# Sequence determinants of a modelled minibinder interface on inosine-5'-monophosphate dehydrogenase

The target is inosine-5'-monophosphate dehydrogenase from Euryarchaeota; the sequence used may be one domain of it.

Target sequence: MPLRETTRGPRVLDIMDRKVIAIREDEEIRAAAQKLLKGETNHLPVINTTGQLVGIVTTYDISKAVVSPGKASLVRDIMKKKVITTMPEEAVDVAVRKLEQYNISALPVVDGEKRVIGMLTAMNLGKLFGRWLK

Starting minibinder, 92 residues: GDDDDDDDEDDERDSDRDDDSDDPDSMEKRLKSALKSALDKMLDKEKKNNELGAYYANDKIDKVHKAYVKQVVKAYRLFKELRDFIEKKNQQ

Modelled complex:
Amino acid sequence: MPLRETTRGPRVLDIMDRKVIAIREDEEIRAAAQKLLKGETNHLPVINTTGQLVGIVTTYDISKAVVSPGKASLVRDIMKKKVITTMPEEAVDVAVRKLEQYNISALPVVDGEKRVIGMLTAMNLGKLFGRWLK
Amino acid sequence: GDDDDDDDEDDERDSDRDDDSDDPDSMEKRLKSALKSALDKMLDKEKKNNELGAYYANDKIDKVHKAYVKQVVKAYRLFKELRDFIEKKNQQ
Repeated sequence: MPLRETTRGPRVLDIMDRKVIAIREDEEIRAAAQKLLKGETNHLPVINTTGQLVGIVTTYDISKAVVSPGKASLVRDIMKKKVITTMPEEAVDVAVRKLEQYNISALPVVDGEKRVIGMLTAMNLGKLFGRWLK
Repeated sequence: GDDDDDDDEDDERDSDRDDDSDDPDSMEKRLKSALKSALDKMLDKEKKNNELGAYYANDKIDKVHKAYVKQVVKAYRLFKELRDFIEKKNQQ
């Protein structure tokens, strides 16, 4: 098959969530829990003071921290630092391959300075599929 | 399961007396139906995945999350097939 689909298909920027709820790494775990609940999302990109991606924290990470007897109190104490990302100009086809390769369902979207500008989720893909069923 | 294609041939042994099965509108309806089914399965697996909190799972609820991600990829492939078919139909 020619590479036409990788150059002409939808781009991440076409379907991503642009209103990203993020949290700073130096905020408390309770604040992350509040943002997850208020934003009706199961994951938060974690940013530094310049808005650059430094991690990701999920509802599961918070739940695990709450039931653990440890001393974790800040987002940086529980966040995952290895984050697979995408870029707004990347083809959705490539982003989906990342989901499969890394067994993940969400990708922070970053710009050239690694600032978080969006989120691509399996829900965004579902909305895309739904638009074509009409 | 870890694999959703265990019975891909049982859906129509002989109920296909549709003599219009090759016409473009009939094929489009078939592709939309397949995508609709895959999307419904994706949403069901998303609900199960969310109930377990395995949104970015690496090690713990790996099987449920893998099934969800596999279904997302399957739905995406059917979406591309539908898109490609519609584009080809519109050229004719």

The structures and the binding effects described here were all computed from models, none was measured, and whether any of these designs really binds is unknown.

## 1. V73E/F79L

The first variant introduced V73E and F79L into helix 2 of the starting design, which served as the first parent sequence. Computed binding went down sharply, and the parent was retained. In the parent model, binder V73 packed against target E100, while binder F79 sat among target L128, F129 and W132. The variant was not placed confidently on the target, so its new contacts could not be read. A likely contributor is charge: V73E would set an acid beside the acidic E100. F79L also removed an aromatic ring from an aromatic-rich site, and the two effects were not separated.

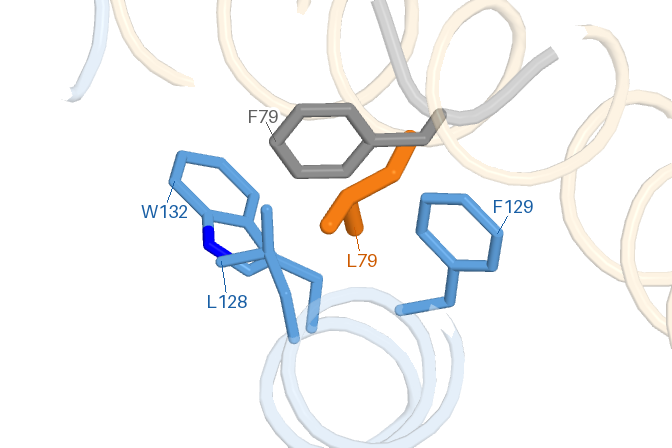
Close-up of F79L laid onto the starting design's pose, with the old side chain in gray, the new one in orange and target residues L128, F129 and W132 in blue. In every panel, a dashed line is a polar contact in that particular model; only those that persist from model to model count as bonds in the text.

## 2. K32R/K36F/Y76F

This variant combined K32R and K36F in helix 1 with Y76F in helix 2, again on the starting design. The modelled interface deteriorated severely, and the parent sequence was unchanged. Binder K32 had packed on target L133 and hydrogen-bonded to the backbone of K134, and K36 had also rested on L133. Binder Y76 had touched target V92, D93, V96 and F129, with hydrogen bonds to both the side chain and the backbone of D93. No reliable placement was predicted for the variant. Y76F keeps the ring but loses the hydroxyl, so the loss of polarity beside D93 may have contributed; the shares of the two helix 1 mutations remain unknown.

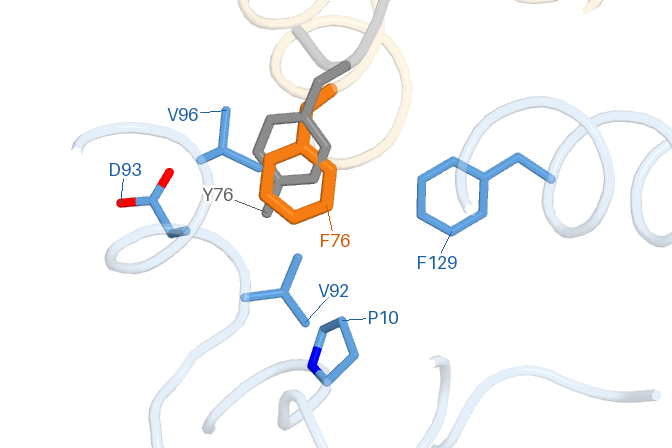
Close-up of Y76F, with target residues P10, V92, D93, V96 and F129.

## 3. K36R/K66R/F79Y

K36R in helix 1 was joined here by K66R and F79Y in helix 2. Computed binding went up, and this variant replaced the starting design as the parent sequence. Binder R36 kept the packing of K36 on target L133 and added a side-chain hydrogen bond to the L133 backbone. R66 packed on target N103, which K66 had only approached. Y79 held the same three neighbours as F79: target L128, F129 and W132. Elsewhere, binder Y55 lost its contact with target H43. The gain is consistent with arginine's larger side chain offering more contact at positions 36 and 66, although the three mutations were never tested apart.

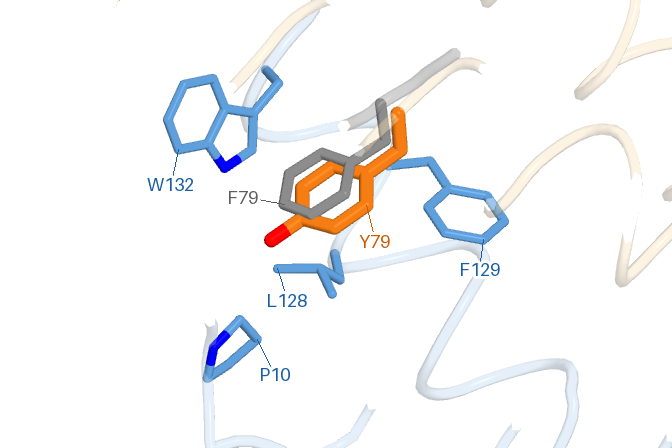
Close-up of F79Y, with target residues P10, L128, F129 and W132.

## 4. G53A/A54F/Y76H

Built on the K36R/K66R/F79Y parent, this variant placed G53A and A54F at the end of helix 1 and Y76H in helix 2. Computed binding went down, so the parent was kept. Binder A53 packed on target T59 and Y60, which G53 had only grazed. Position 54 had no lasting target contact before or after. H76 kept its hydrogen bond to target D93 and its packing on D93, V96 and F129, but lost V92 and the bond to the D93 backbone.

Two salt bridges appeared, binder R83 with target D93 and binder E87 with target R8. Against these, K32 lost its bond to the K134 backbone, L39 its contact with G126, and V72 its contact with A122. The lost contacts may have outweighed the new charge pairs, but the model does not single out a responsible mutation.

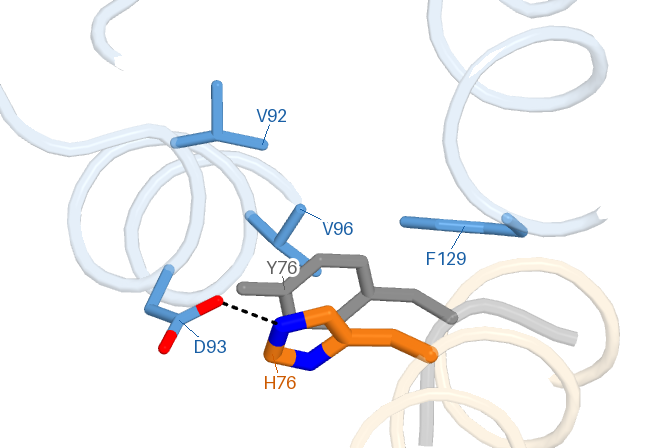
Close-up of Y76H, with target residues V92, D93, V96 and F129.

## 5. Y55S/Y76H/I86V

The same parent next received Y55S in the loop, with Y76H and I86V in helix 2. The modelled interface deteriorated, and nothing was carried forward. Neither Y55 nor S55 held a stable target contact. H76 again kept D93, V96 and F129 while giving up V92 and one of the two hydrogen bonds made by Y76. V86, though smaller than isoleucine, still packed on target W132.

The other losses lay away from the mutated positions: binder L39 from target G126, M42 from F129, and V72 from A122. Reduced nonpolar contact is a plausible reason for the decline, but it cannot be assigned to one mutation.

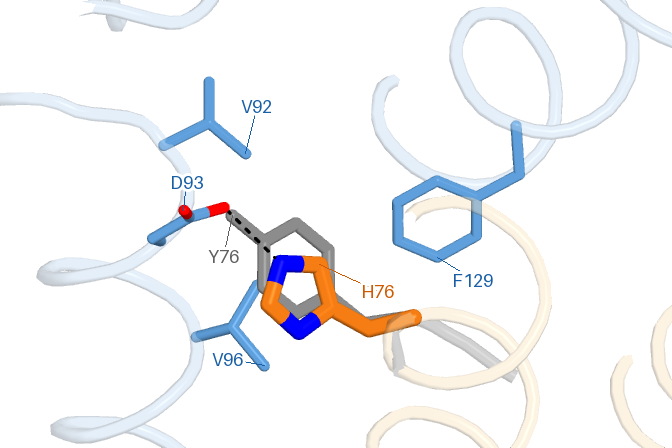
Close-up of Y76H in the Y55S/Y76H/I86V variant, with target residues V92, D93, V96 and F129.

## 6. R36K/A75E/R83H

Here R36K reversed an earlier mutation, while A75E and R83H altered helix 2. Computed binding went down sharply, and the parent sequence stood. In that parent, binder R36 both packed on target L133 and hydrogen-bonded to its backbone, A75 lay against target F129, and R83 packed on target W132. The variant had no dependable predicted pose. A75E would bring a larger, negatively charged side chain to the nonpolar ring of F129, a likely source of trouble. Lysine had occupied position 36 in the starting design, so R36K alone is not an obvious explanation, and the effect of R83H was not isolated.

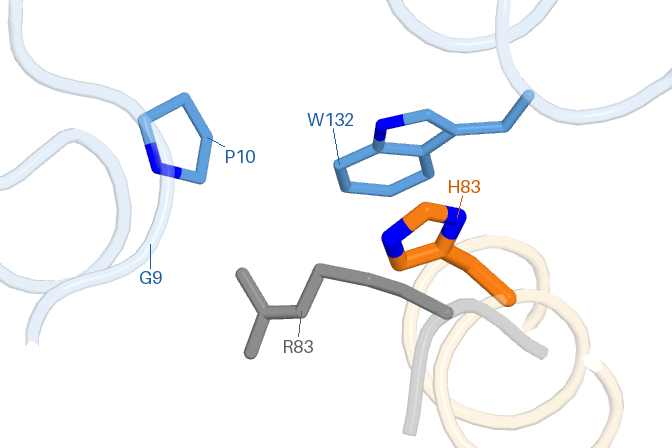
Close-up of R83H, with target residues G9, P10 and W132.

## 7. G53A/Y56P/Y76H

This variant, on the same parent, combined G53A, the loop mutation Y56P, and Y76H. Computed binding went up, and it became the new parent sequence. Binder A53 packed on target T59 and Y60, and its backbone hydrogen-bonded to S63. P56 packed on target S63 and V67, where Y56 had held no lasting contact. H76 kept its hydrogen bond to D93 and its packing on D93, V96 and F129, without the V92 contact or the D93 backbone bond of Y76.

There were costs in helix 1: K32 lost the K134 backbone, R36 lost its packing on L133, and L39 lost G126. The new contacts around S63 may have compensated. Variant 4 shared G53A and Y76H but carried A54F instead of Y56P, and its computed binding fell. The contrast therefore lies between A54F and Y56P, although it does not show which of them mattered more.

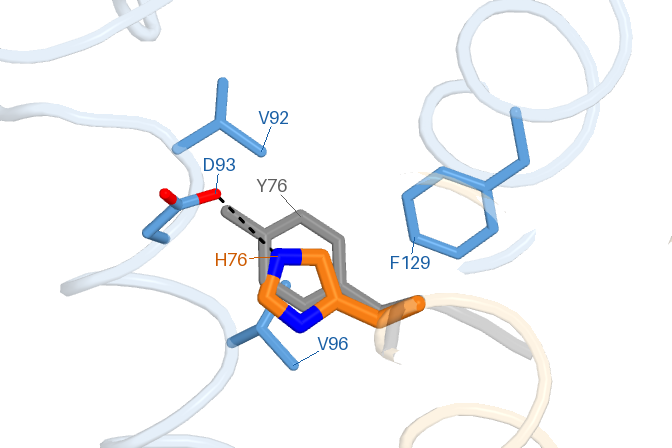
Close-up of Y76H in the G53A/Y56P/Y76H variant, with target residues V92, D93, V96 and F129.

## 8. D16A/M42Q/A54F

To the updated parent, this variant added D16A in a loop and M42Q and A54F in helix 1. The modelled interface deteriorated severely, and the parent was retained. Binder D16 had touched nothing on the target. M42 had only light contact with target A122 and G126, and A54 only light contact with S63. The variant's placement was too uncertain to yield new contacts. M42Q exchanges a nonpolar side chain for a polar one, but such slight parental contacts do not explain so large a drop.

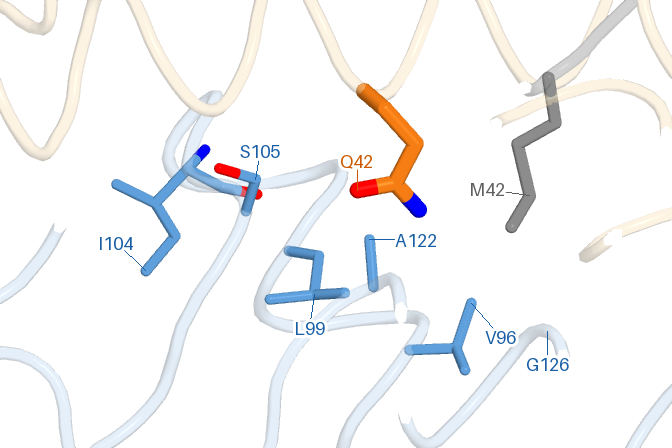
Close-up of M42Q laid onto the earlier design's pose, with target residues V96, L99, I104, S105, A122 and G126.

## 9. R66M/D84A/I86M

Three helix 2 mutations, R66M, D84A and I86M, were tested together on the same parent. Computed binding went down, and none was kept. Binder M66 only skimmed target N103, on which R66 had packed. Position 84 had no steady contact in either model, and M86 still packed on target W132, as I86 had. K32 gained a contact with W132, but A53 lost its backbone hydrogen bond to S63 and P56 lost its packing on S63. The decline may partly reflect replacing a polar, charged side chain with a nonpolar one beside polar N103; the losses near S63 have no direct explanation in the mutated contacts.

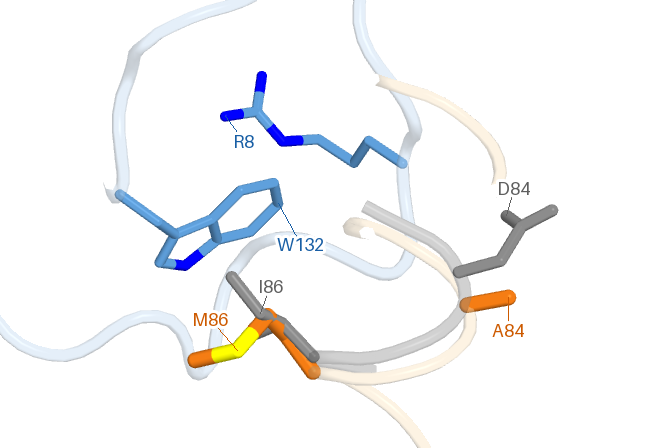
Close-up of I86M and D84A, with target residues R8 and W132.

## 10. L35I/K80Q/R83Q

L35I in helix 1 was combined with K80Q and R83Q in helix 2. Computed binding went down sharply, leaving the parent sequence in place. Binder L35 had packed on target F129 and L133. K80 had packed on target D93, while R83 had formed a salt bridge with D93 and packed on W132. No trustworthy pose was obtained for the variant. Both glutamines remove positive charge near an acidic target residue, which probably weakened the modelled attraction. L35I changed only the shape of a nonpolar side chain, but its contribution was not tested separately.

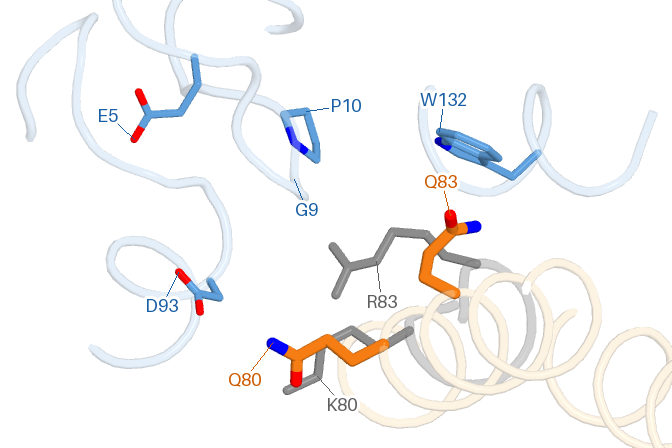
Close-up of R83Q and K80Q, with target residues E5, G9, P10, D93 and W132.

## 11. P56W/V69I/H76Y

This variant carried P56W in the loop and V69I and H76Y in helix 2. The modelled interface deteriorated severely, and the parent remained unchanged. Several contacts nevertheless increased. Binder I69 kept target N103 and I104 and added E100 and S105. Y76 regained V92 and the hydrogen bond to the D93 backbone while keeping the D93 side-chain bond, V96 and F129. M42 packed on F129, and K80 formed a salt bridge with D93.

The losses were around S63: W56 had no lasting contact where P56 had packed on S63 and V67, and A53 lost its backbone bond to S63. Tryptophan's bulk may have been poorly accommodated at position 56, but the contacts do not fully explain the size of the fall.

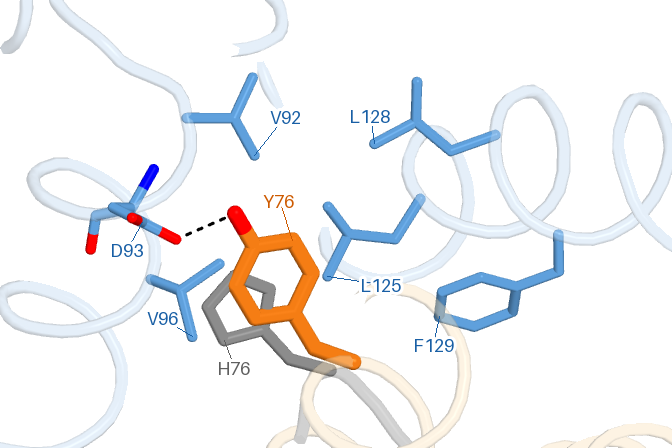
Close-up of H76Y, with target residues V92, D93, V96, L125, L128 and F129.

## 12. A53I/Y68F/D84R

A53I in helix 1 was tested with Y68F and D84R in helix 2. Computed binding went down, and the parent sequence was kept. Binder A53 had packed on target T59 and Y60 with a backbone hydrogen bond to S63; I53 held none of these. P56 also lost its packing on S63 and V67. F68 retained the contacts of Y68 with target S105 and A122, and position 84 remained without a stable contact. New contacts formed between A54 and target H43, and between Y55 and target I56 and I104. The simplest inference is that isoleucine was too large for the site occupied by alanine.

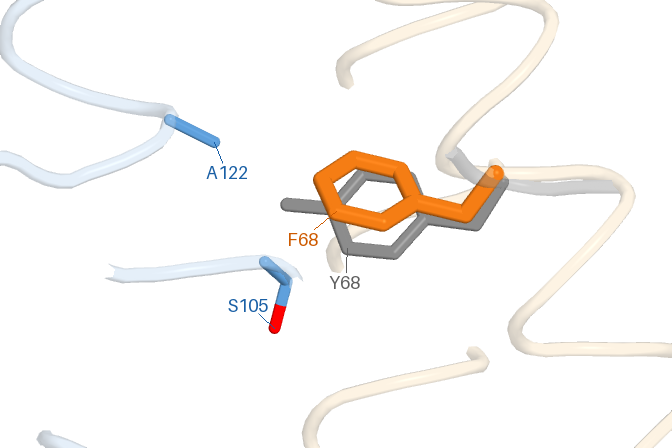
Close-up of Y68F, with target residues S105 and A122.

## 13. D18V/M42Q

This variant paired D18V, in a loop, with M42Q in helix 1. Computed binding went down sharply, and neither mutation was carried forward. Binder D18 had no steady contact with the target, and M42 only brushed A122 and G126. The model gave no confident position for the variant. Glutamine's polarity may suit the largely nonpolar surroundings of position 42 less well than methionine, but the parental contacts are too few to account for the result.

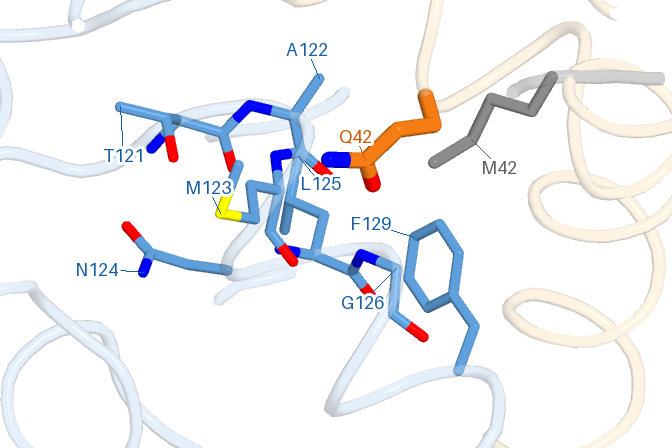
Close-up of M42Q laid onto the earlier design's pose, with target residues T121, A122, M123, N124, L125, G126 and F129.

## 14. A57E/H65A/Y79W

A57E in the loop was combined with H65A and Y79W in helix 2. The modelled interface deteriorated severely, and the parent was unaffected. Binder A57 had made no lasting contact. H65 had hydrogen-bonded through its side chain to the backbone of target N103 and packed on N103 and I104, while Y79 had packed on L128, F129 and W132. The variant's pose could not be assigned with confidence. H65A leaves no side chain able to make the hydrogen bond, a probable part of the loss. Y79W kept aromaticity but added bulk, and its separate effect is unknown.

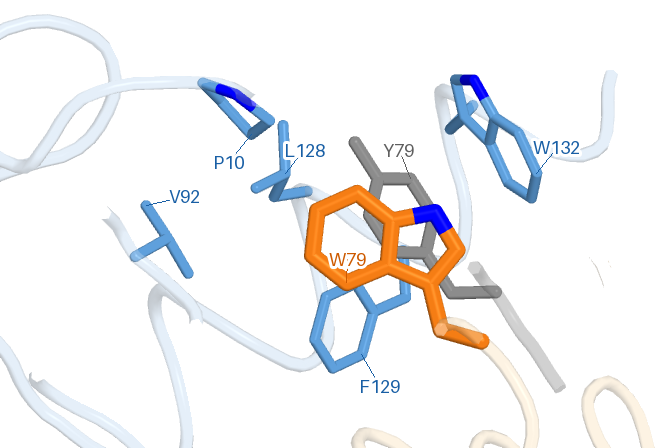
Close-up of Y79W, with target residues P10, V92, L128, F129 and W132.

## 15. R36F/N50H/H65S

In this variant, R36F and N50H changed helix 1 and H65S changed helix 2. Computed binding went down sharply, so the parent sequence stayed in use. Binder R36 had only light contact with target L133, N50 had hydrogen-bonded to target N42, and H65 had bonded to the N103 backbone and packed on N103 and I104. No secure placement was predicted after the mutations. Serine is polar but much smaller than histidine, so H65S may have failed to span the same contacts. The effects of R36F and N50H cannot be separated from it.

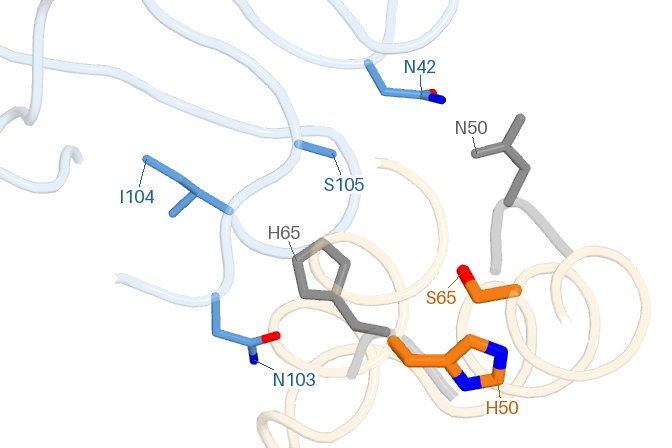
Close-up of H65S and N50H laid onto the earlier design's pose, with target residues N42, N103, I104 and S105.

## 16. D20G/N49L

D20G in a loop and N49L in helix 1 were introduced together. Computed binding went up, and this variant became the parent sequence. Neither position held a steady target contact before or after mutation. The visible gains were elsewhere: binder R36 packed on target L133, and H65 added a hydrogen bond to S105. These contacts fit the improvement, but how the two distant mutations produced them is not apparent from the model.

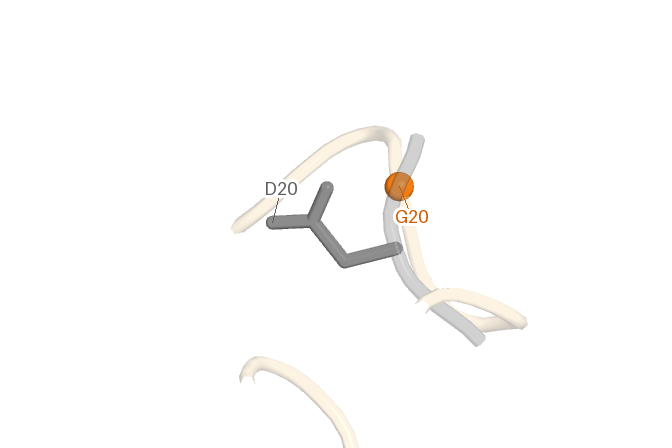
Close-up of D20G, with no target residue close enough to be drawn.

## 17. S37K/M42Q/Y55S

The newest parent then received S37K and M42Q in helix 1 and Y55S in the loop. Computed binding went down, and the parent was retained. Position 37 had no lasting contact in either model. Binder Q42 gained a side-chain hydrogen bond to the backbone of target A122, where M42 had made only slight contact with A122 and G126. S55 lost the light touch of Y55 on target Y60, and A53 also lost its packing on Y60. Loss of contact around Y60 may have outweighed the new hydrogen bond, but the mutations were not separated.

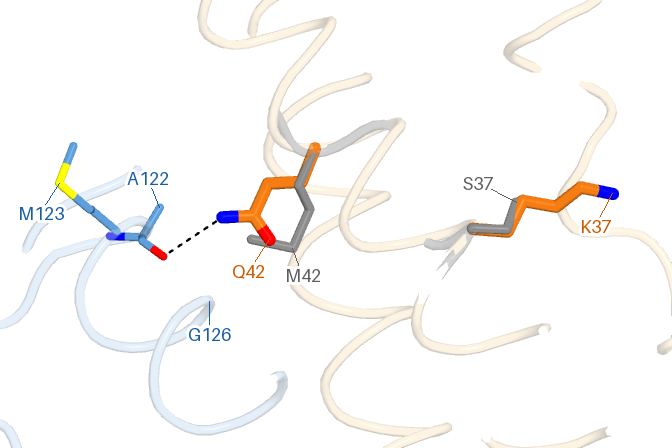
Close-up of M42Q and S37K, with target residues A122, M123 and G126.

## 18. N50D/A54F/Y55S

This variant combined N50D and A54F in helix 1 with Y55S in the loop. Computed binding was essentially unchanged, and the parent was not replaced. Binder D50 kept the hydrogen bond of N50 to target N42. F54 remained only in light contact with target S63, as A54 had been, and S55 stayed similarly close to Y60. The near-identical contacts agree with the flat result, although small opposing effects could be hidden within the combination.

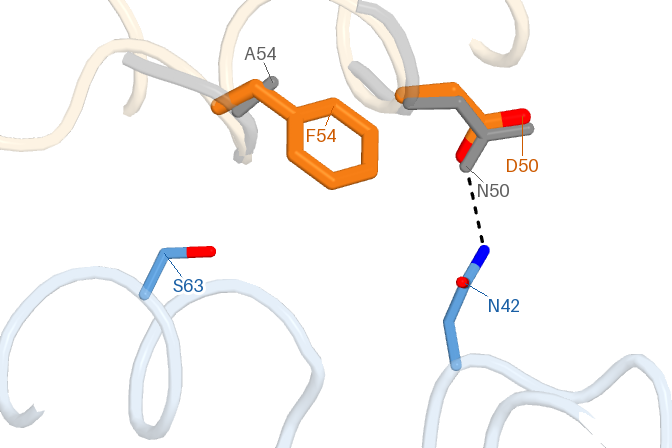
Close-up of N50D and A54F, with target residues N42 and S63.

## Final design

The best design overall was the D20G/N49L variant, which also carried K36R/K66R/F79Y and G53A/Y56P/Y76H. Its computed binding was far better than that of the starting design, and its interface was predicted with confidence.

Final minibinder sequence: GDDDDDDDEDDERDSDRDDGSDDPDSMEKRLKSALRSALDKMLDKEKKLNELAAYPANDKIDKVHRAYVKQVVKAHRLYKELRDFIEKKNQQ

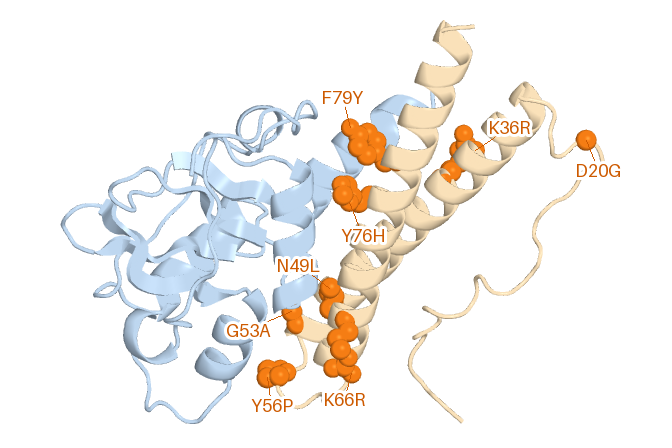
The whole final complex, with the target in pale blue, the binder in pale orange and the side chains that differ from the start shown as orange spheres.

## What this target wants from a binder

The predictions favor a nonpolar and aromatic core supported by a few well-placed polar groups. Binder L35, L39 and A75 meet target F129, with L35 also reaching L133 and L39 reaching G126. Position 79 lies among L128, F129 and W132, where phenylalanine and tyrosine were both accommodated; leucine and tryptophan appeared only in combinations that fell sharply. L82, R83 and I86 complete the contact with W132. Valine and methionine at position 86 preserved that contact, but within variants that declined.

Near target D93, a polar side chain at position 76 is favored. Histidine is present in the best design, but it also appeared in two weaker variants, so its value depends on context. Positive charge at positions 80 and 83 is a sensible feature to retain near this acid. Histidine at 65 is well matched to N103, I104 and S105, and both smaller replacements occurred in sharply weakened combinations. Around T59, Y60 and S63, the predictions favor a small alanine at 53 and proline at 56 over isoleucine and tryptophan, respectively.

The main cautions are an added acid facing E100 or F129, loss of positive charge near D93, and excess bulk near S63. M42Q is also best avoided, since every combination containing it declined, even when it gained a hydrogen bond. Because most mutations were tested together, these remain guides to modelled behaviour, not isolated effects. D20G/N49L adds a final lesson: positions without direct target contact can still accompany a better predicted interface.